# Designing a nanobody against 4a-hydroxytetrahydrobiopterin dehydratase

Our target is 4a-hydroxytetrahydrobiopterin dehydratase from Chloroflexota.

Target sequence: MSNPVDNWEIKDNRLYRKYEFSSFMDAINFINQVAEIADAMDHHPVIKNVYNTVEFELWSHDKNAITDSDYSLADSIEGLREEKNEF

Starting nanobody, numbered sequentially along the chain: QVQLQESGGGLVQAGGSLRLSCAASGTGFYFLRMGWYRQAPGKEREFVAAIKRGGSTDYADSVKGRFTISRDNAKNTVYLQMNSLKPEDTAVYYCAVRALNLRSGESEAYWGQGTQVTVSS

Modelled complex:
Amino acid sequence: MSNPVDNWEIKDNRLYRKYEFSSFMDAINFINQVAEIADAMDHHPVIKNVYNTVEFELWSHDKNAITDSDYSLADSIEGLREEKNEF
Amino acid sequence: QVQLQESGGGLVQAGGSLRLSCAASGTGFYFLRMGWYRQAPGKEREFVAAIKRGGSTDYADSVKGRFTISRDNAKNTVYLQMNSLKPEDTAVYYCAVRALNLRSGESEAYWGQGTQVTVSS
């Protein structure tokens, strides 16, 4: 079992994370980037957006459990959120 | 693996224009910030311009108003339109791309081999 991803918690047997943005459009842009990653990985989160907040829930439906695919998606979402992108 | 295909450099007269392109590819990667650095002989590599996937741009003061960075996310390609070129712009221009590895969730910077731009007086 992979280690839990930083800033994600296990809630009702799902990986859970809430992000807060400066604006609605920033939240939507982040959702769109997550959607692109999810499609590329063929592994999709539950996404809930209210104004400037976005909540994610990850688990594997076919196994009714949190799997390595869920941890990988959580890691990629956190990597996407990375603050300063210095080269 | 991440591959960067650079093009568009060359020799141009002062006041002229050039357009650089850099196409990023790699299965299992998601390309984040893309941009350009340059290095003139005997000088340190310096930042030129960068663009985030969402379109937010950043420019070095020395190129503001003359250079325009843009990207095509469907092609994972970044472009640098260089107008009003000066001899001081002569350098090797390096494409820089931060790529997120979708297996690990970690991102790393990747660099092109460089493209010579020469601006004659």

Every structure and binding effect we discuss is a computed prediction, and none has been measured.

## 1. A96Y

We begin with A96Y, and the prediction flags a loss of affinity against our baseline, the starting nanobody. The binder's A96, in CDR3, rests against F87, the last residue of the target sequence. With tyrosine there, the model cannot place the binder reliably. Alanine has only a methyl group, so a reasonable inference is that an added ring competes for the space F87 needs.

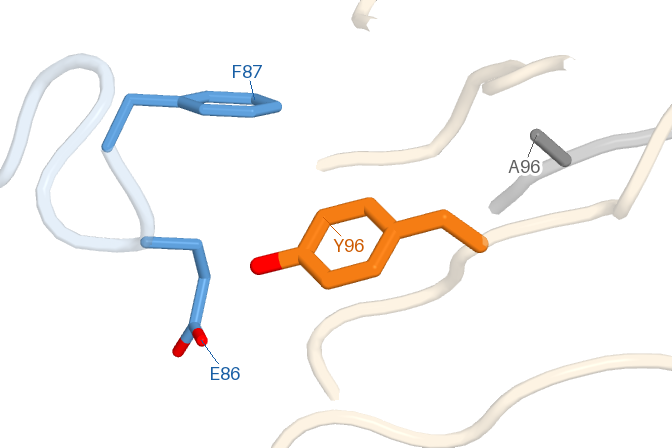
A96Y near target E86 and F87, with the old side chain gray, the new one orange and target residues blue, as in all the close-ups. The close-ups each come from a single predicted structure, whose polar contacts are dashed; the text goes by what most predictions agree on, which may be fewer bonds.

## 2. Y30T

Variant Y30T gives a predicted drop in affinity. In CDR1, the binder's Y30 hydrogen-bonds to target E36 and lies against E36, I37 and L80. The threonine variant has no dependable binding arrangement. Threonine keeps a hydroxyl, but on a much shorter side chain, which probably cannot both reach the glutamate and cover the hydrophobic surface beside it.

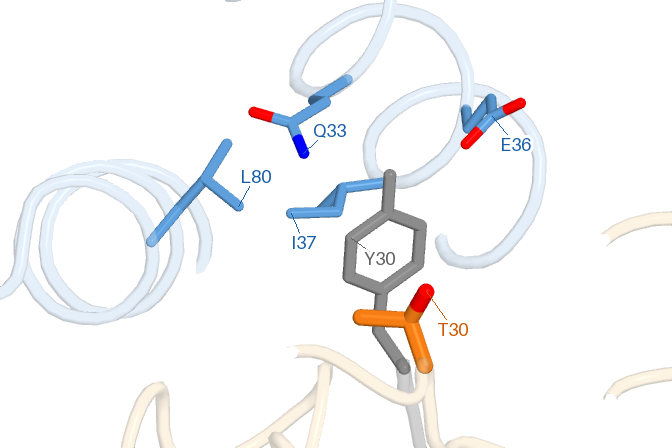
Y30T laid onto the baseline's pose, near target Q33, E36, I37 and L80.

## 3. L32N

Once we make L32N, binding is expected to weaken relative to the baseline. This CDR1 leucine only grazes target L80, yet with asparagine the binder's placement becomes uncertain. So light a contact hardly explains the result. Perhaps the leucine supports the shape of its own loop, or this spot suits a nonpolar side chain.

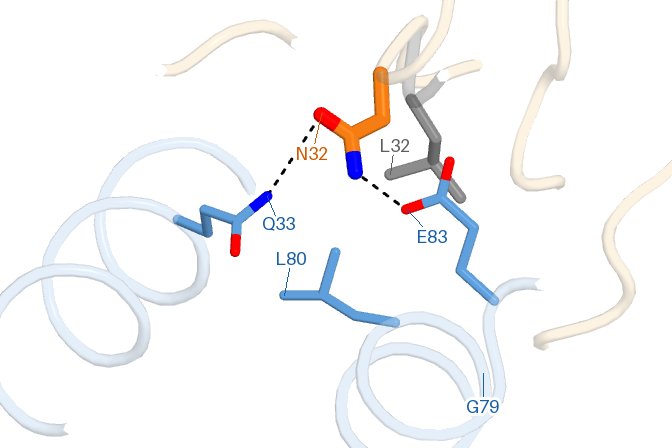
L32N near target Q33, G79, L80 and E83.

## 4. S107P

The flag on S107P is a predicted affinity loss. The binder's S107, in CDR3, has no consistent contact with the target in the baseline, and the proline variant yields no trustworthy complex. Contacts cannot account for this. Proline restricts the backbone and removes its amide hydrogen, so it may disturb the way CDR3 presents other residues.

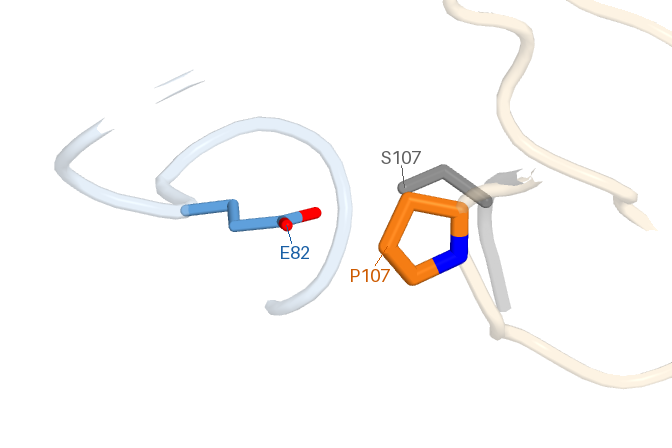
S107P laid onto the baseline's pose, near target E82.

## 5. L100K

With L100K, we get lower predicted affinity. The binder's L100, in CDR3, sits against G79 and L80 on a target helix. Glycine has no side chain, so it leaves room for a leucine to nestle close. With lysine, the model finds no convincing fit, plausibly because a flexible, charged side chain is a poor substitute on this nonpolar patch.

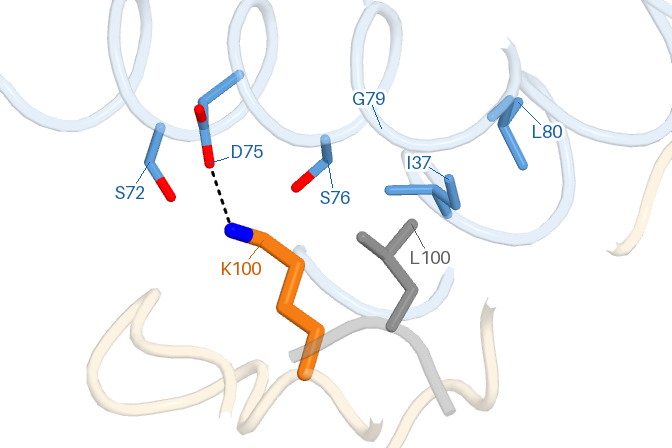
L100K near target I37, S72, D75, S76, G79 and L80.

## 6. L32H

Put in L32H, and we expect binding to fall below the baseline. Leucine's faint touch on target L80 again gives way to an uncertain complex. Histidine and asparagine differ in shape, but both are more polar than leucine. That suggests a preference for hydrophobic character here, although the contacts do not show why.

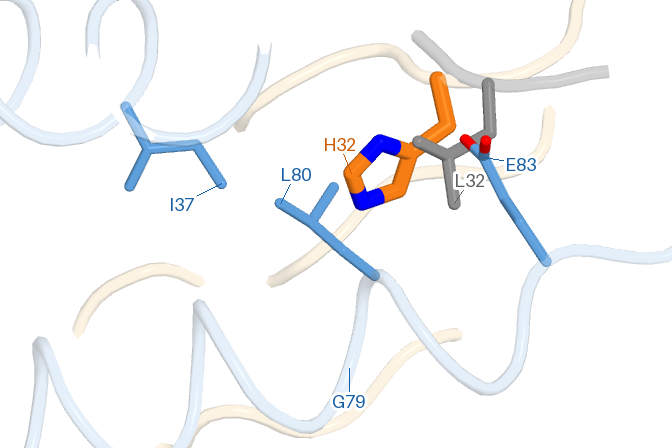
L32H near target I37, G79, L80 and E83.

## 7. A50H

A50H is flagged for a predicted decline in affinity. The binder's A50, in CDR2, is another alanine touching target F87, and with histidine the model cannot settle on a position for the binder. As at position 96, the likely trouble is crowding: a small residue leaves room for the target's ring, and a ring of our own takes that room away.

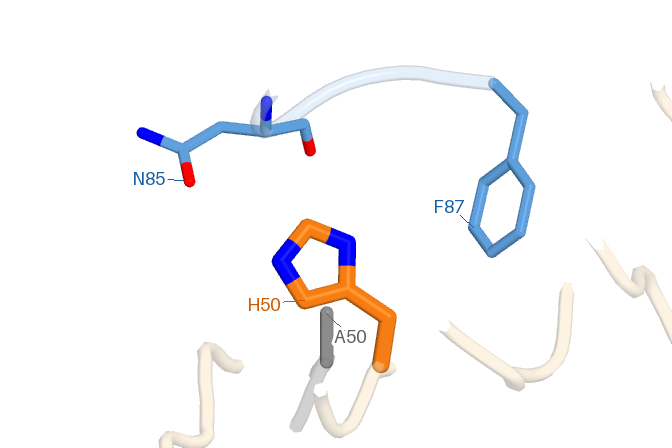
A50H near target N85 and F87.

## 8. G35Y

Variant G35Y comes out with weaker predicted binding. The binder's G35, at the end of CDR1, just brushes target F87, and the tyrosine version has no reliable placement. Notice that a residue can matter while making little contact. What glycine contributes here may be the empty space where a side chain would otherwise sit.

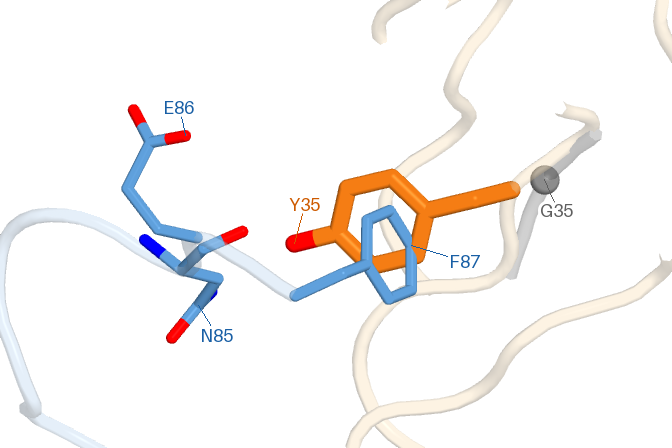
G35Y laid onto the baseline's pose, near target N85, E86 and F87.

## 9. Y30W

When we consider Y30W, binding is expected to decrease from the baseline. Tyrosine hydrogen-bonds to target E36 and covers I37 and L80, while tryptophan leaves the complex poorly defined. Being aromatic is apparently not enough. Tryptophan is wider and carries its hydrogen-bond donor in a different place, so it may not satisfy both parts of the site.

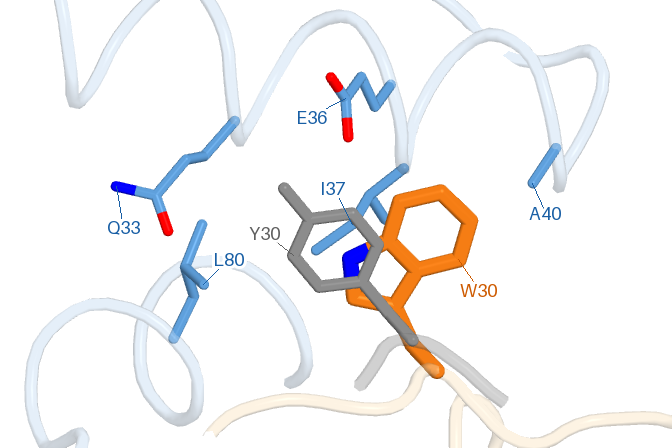
Y30W near target Q33, E36, I37, A40 and L80.

## 10. K52R

For K52R, the prediction flags reduced affinity. The binder's K52, in CDR2, only skims target E83 and N85, and with arginine the model loses confidence in the complex. The swap keeps the positive charge, so arginine's broader tip may be the difficulty, but these slight contacts offer no clear explanation.

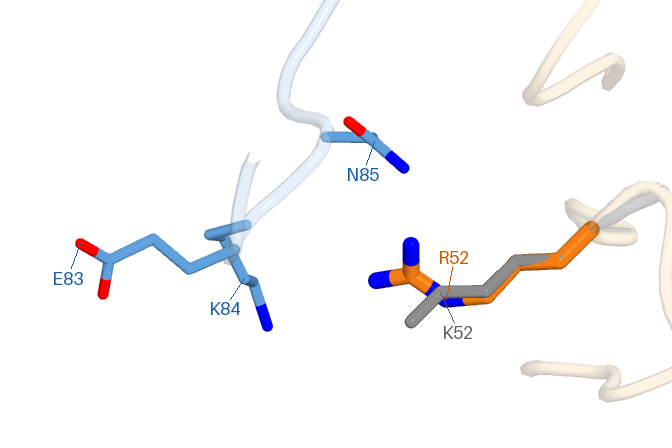
K52R laid onto the baseline's pose, near target E83, K84 and N85.

## 11. R53M

R53M leads to a predicted affinity loss. The binder's R53, in CDR2, forms a salt bridge with target E36, the same glutamate that Y30 engages. The methionine variant has no well-supported pose. Methionine is long and flexible but uncharged, so we can infer that the charge pairing helps hold this end of the interface.

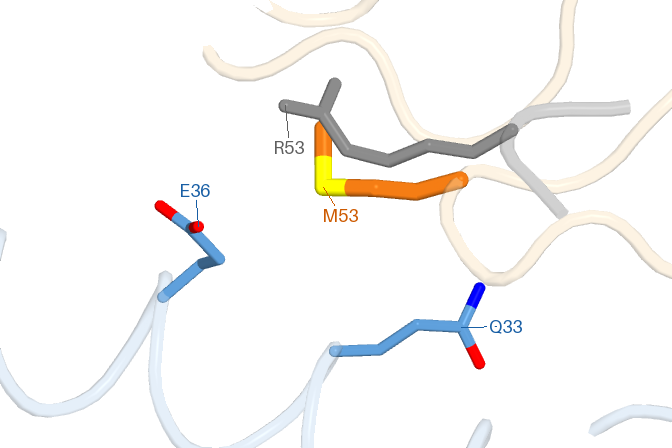
R53M near target Q33 and E36.

## 12. L100A

With L100A in place, we expect weaker binding than the baseline's. Leucine covers target G79 and L80, whereas alanine leaves the binder's position in doubt. Alanine is nonpolar but short, and lysine is long but charged. Taken together, the two swaps suggest that this patch needs both hydrophobicity and enough bulk to reach it.

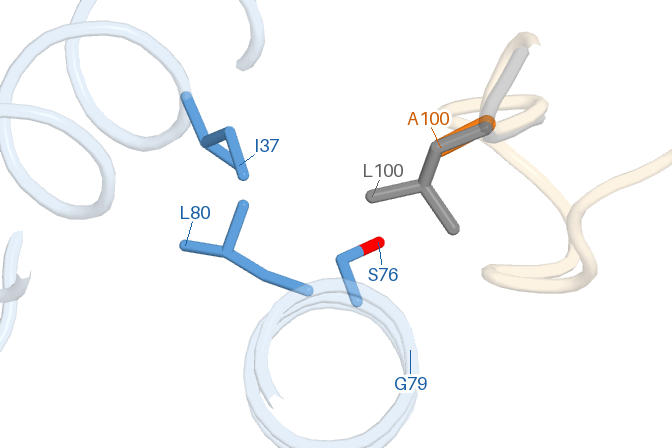
L100A laid onto the baseline's pose, near target I37, S76, G79 and L80.

## 13. R98G

The flag on R98G is roughly no change in predicted affinity, and the baseline stays. The binder's R98, in CDR3, hydrogen-bonds to the backbone of target E86. Glycine gives up that bond and only lightly meets F87. The bond seems to add little in this setting, perhaps because water can satisfy the same groups about as well.

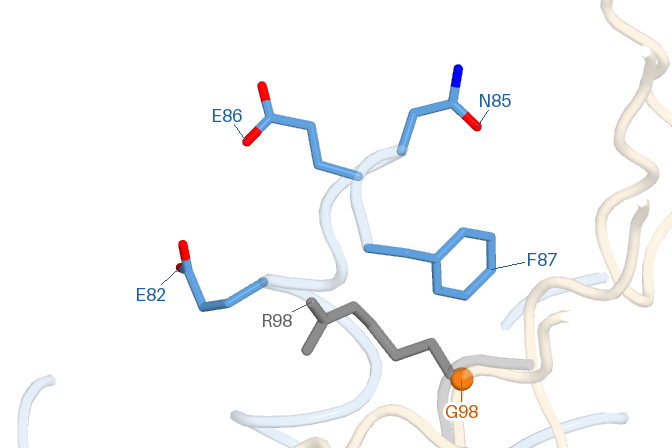
R98G near target E82, N85, E86 and F87.

## 14. Y30I

Variant Y30I brings a fall in predicted affinity. Isoleucine might seem a natural partner for target I37 and L80, which the tyrosine touches, but the model cannot position this variant with confidence. Its side chain has no way to hydrogen-bond to target E36, and hydrophobicity alone appears insufficient.

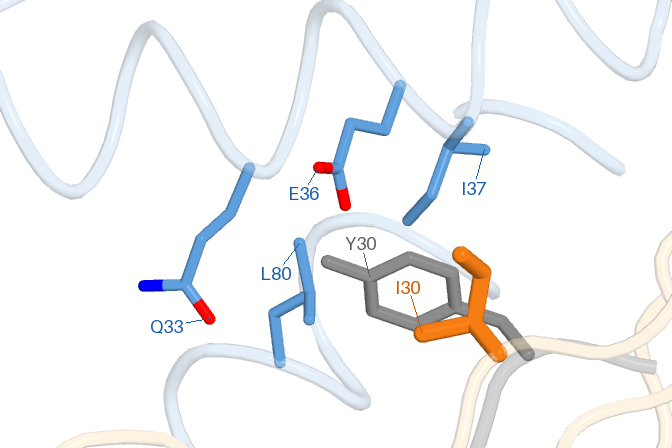
Y30I near target Q33, E36, I37 and L80.

## 15. Y30V

Once Y30V is made, binding is expected to slip below the baseline. Valine lacks both the hydroxyl for target E36 and tyrosine's reach toward I37 and L80, and the complex is again uncertain. Threonine, tryptophan, isoleucine and valine all fall short here, which suggests that the site favors tyrosine's particular combination of a flat ring and a polar tip.

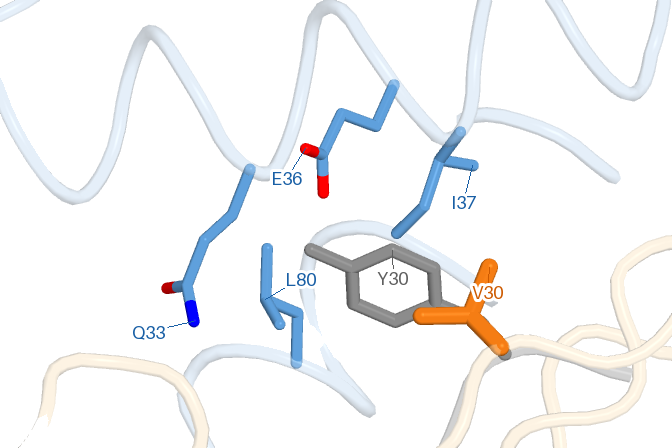
Y30V laid onto the baseline's pose, near target Q33, E36, I37 and L80.

## 16. R33L

R33L is flagged for a large predicted gain in affinity, and it becomes our baseline. In CDR1, the binder's R33 hydrogen-bonds to the backbone of target N85 and touches N85 and F87. Leucine gives up the bond but lies against N85, E86 and F87. A compact hydrophobic side chain plausibly suits the neighborhood of the phenylalanine better than a charged one, which is costly to take out of water.

Other contacts shift too. The binder's K52 now rests against target N85, and its R98 meets target K84. That last contact brings two positive charges close together, so the predicted gain comes despite a possible repulsion.

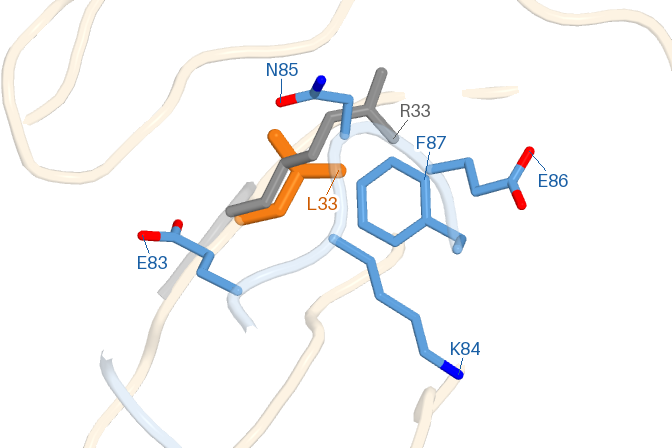
R33L near target E83, K84, N85, E86 and F87.

## 17. A109S

Adding A109S on top of R33L gives a predicted affinity gain, and we carry both swaps forward as the baseline. The binder's position 109, in CDR3, touches target F87 as either alanine or serine, so the differences lie elsewhere. The binder's R98 leaves target K84 and forms a salt bridge with target E83, and the binder's S107 also hydrogen-bonds to E83. Meanwhile, the binder's K52 loses a hydrogen bond to target N85.

Trading a like-charge encounter for an opposite-charge pair could well explain the improvement. Serine may encourage that rearrangement while staying small enough for F87, though the contacts do not reveal how.

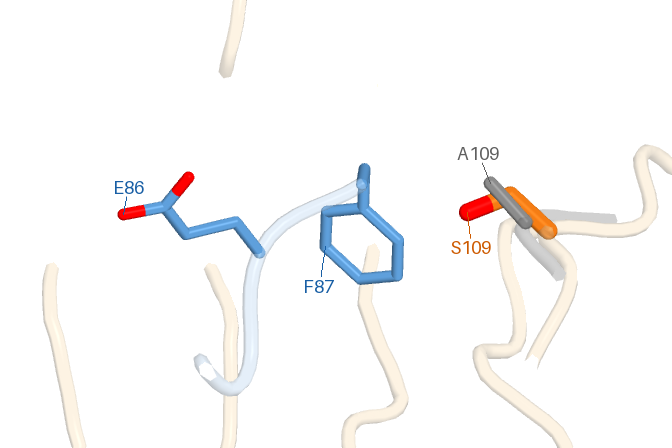
A109S near target E86 and F87.

## 18. L102Q

Once L102Q is introduced, binding is expected to drop far below the baseline. The binder's L102, in CDR3, lies against target I37 and M41, and its backbone hydrogen-bonds to target S76. With glutamine, the binder adopts a different pose, and the new side chain hydrogen-bonds to target Y71. The leucine probably acts as a hydrophobic anchor that a polar amide cannot replace, and the new bond does not make up for it.

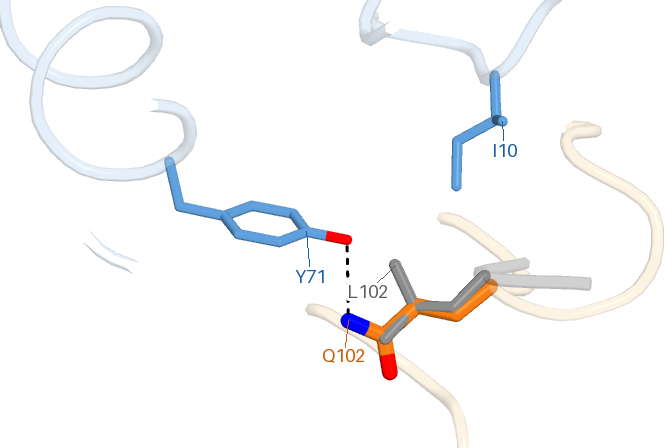
L102Q with the old binder laid onto the new pose, near target I10 and Y71.

## 19. G105S

The prediction flags G105S as a large affinity loss. The binder's G105, in CDR3, passes lightly over target D75, S76 and G79. Serine presses against D75 and hydrogen-bonds to S76, and elsewhere the binder's Y30 gains contact with target L80 and its K52 with target E83.

But the binder's L100 comes away from target G79 and L80, and the salt bridge from its R98 to target E83 disappears. Glycine likely lets the loop lie close to the helix, where even a small side chain displaces more valuable contacts.

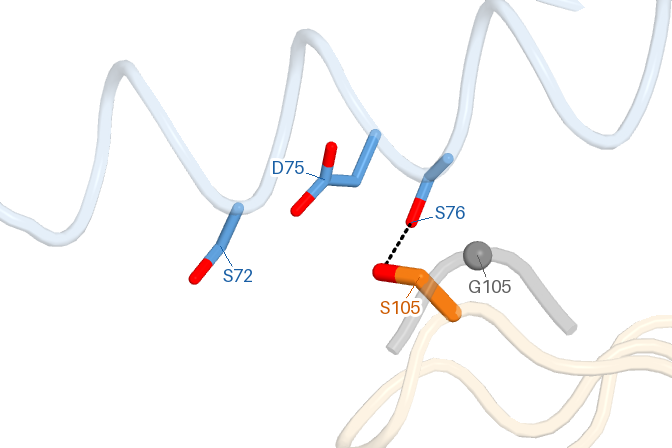
G105S near target S72, D75 and S76.

## What this target wants from a binder

Our best design carries R33L and A109S. It is predicted to bind far better than the starting nanobody, and its interface is modelled with confidence.

Its sequence: QVQLQESGGGLVQAGGSLRLSCAASGTGFYFLLMGWYRQAPGKEREFVAAIKRGGSTDYADSVKGRFTISRDNAKNTVYLQMNSLKPEDTAVYYCAVRALNLRSGESESYWGQGTQVTVSS

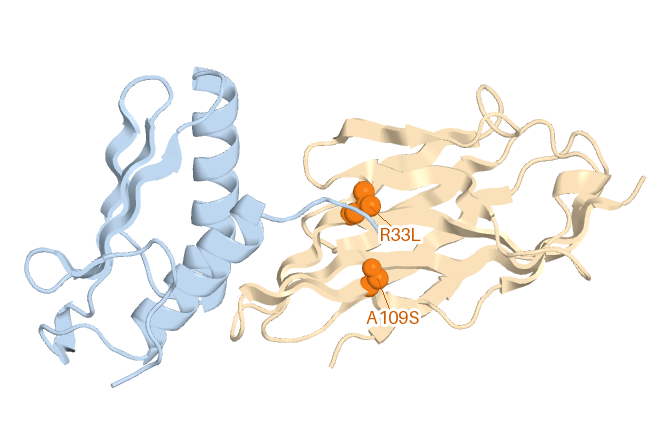
The whole final complex, with the target pale blue, the binder pale orange and the side chains that differ from the start as orange spheres.

First, the predictions favor a roomy, mostly nonpolar seat for target F87. The binder builds it from L33, framework Y37, A50, A96 and S109. Leucine is preferred over arginine at 33, and positions 35, 50 and 96 do best staying small, since a ring at any of them lowers predicted affinity.

Second, they favor hydrophobic cover on the target's helices, with the binder's L100 over G79 and L80 and its L102 against I37 and M41. Avoid shortening or charging position 100, or making 102 polar. The binder's L32 is also preferred over the polar alternatives tried.

Third, they favor partners for two target glutamates. E36 takes a hydrogen bond from the binder's Y30, which also covers I37, and a salt bridge from its R53. E83 pairs with the binder's R98 and S107 in the best design, although removing R98 makes little predicted difference in the starting nanobody.

Finally, the predictions favor keeping the binder's G105 and K52 and avoiding proline at 107. Judge a swap by the whole interface: here, the largest predicted gain gives up a hydrogen bond, and both large predicted losses form a new one.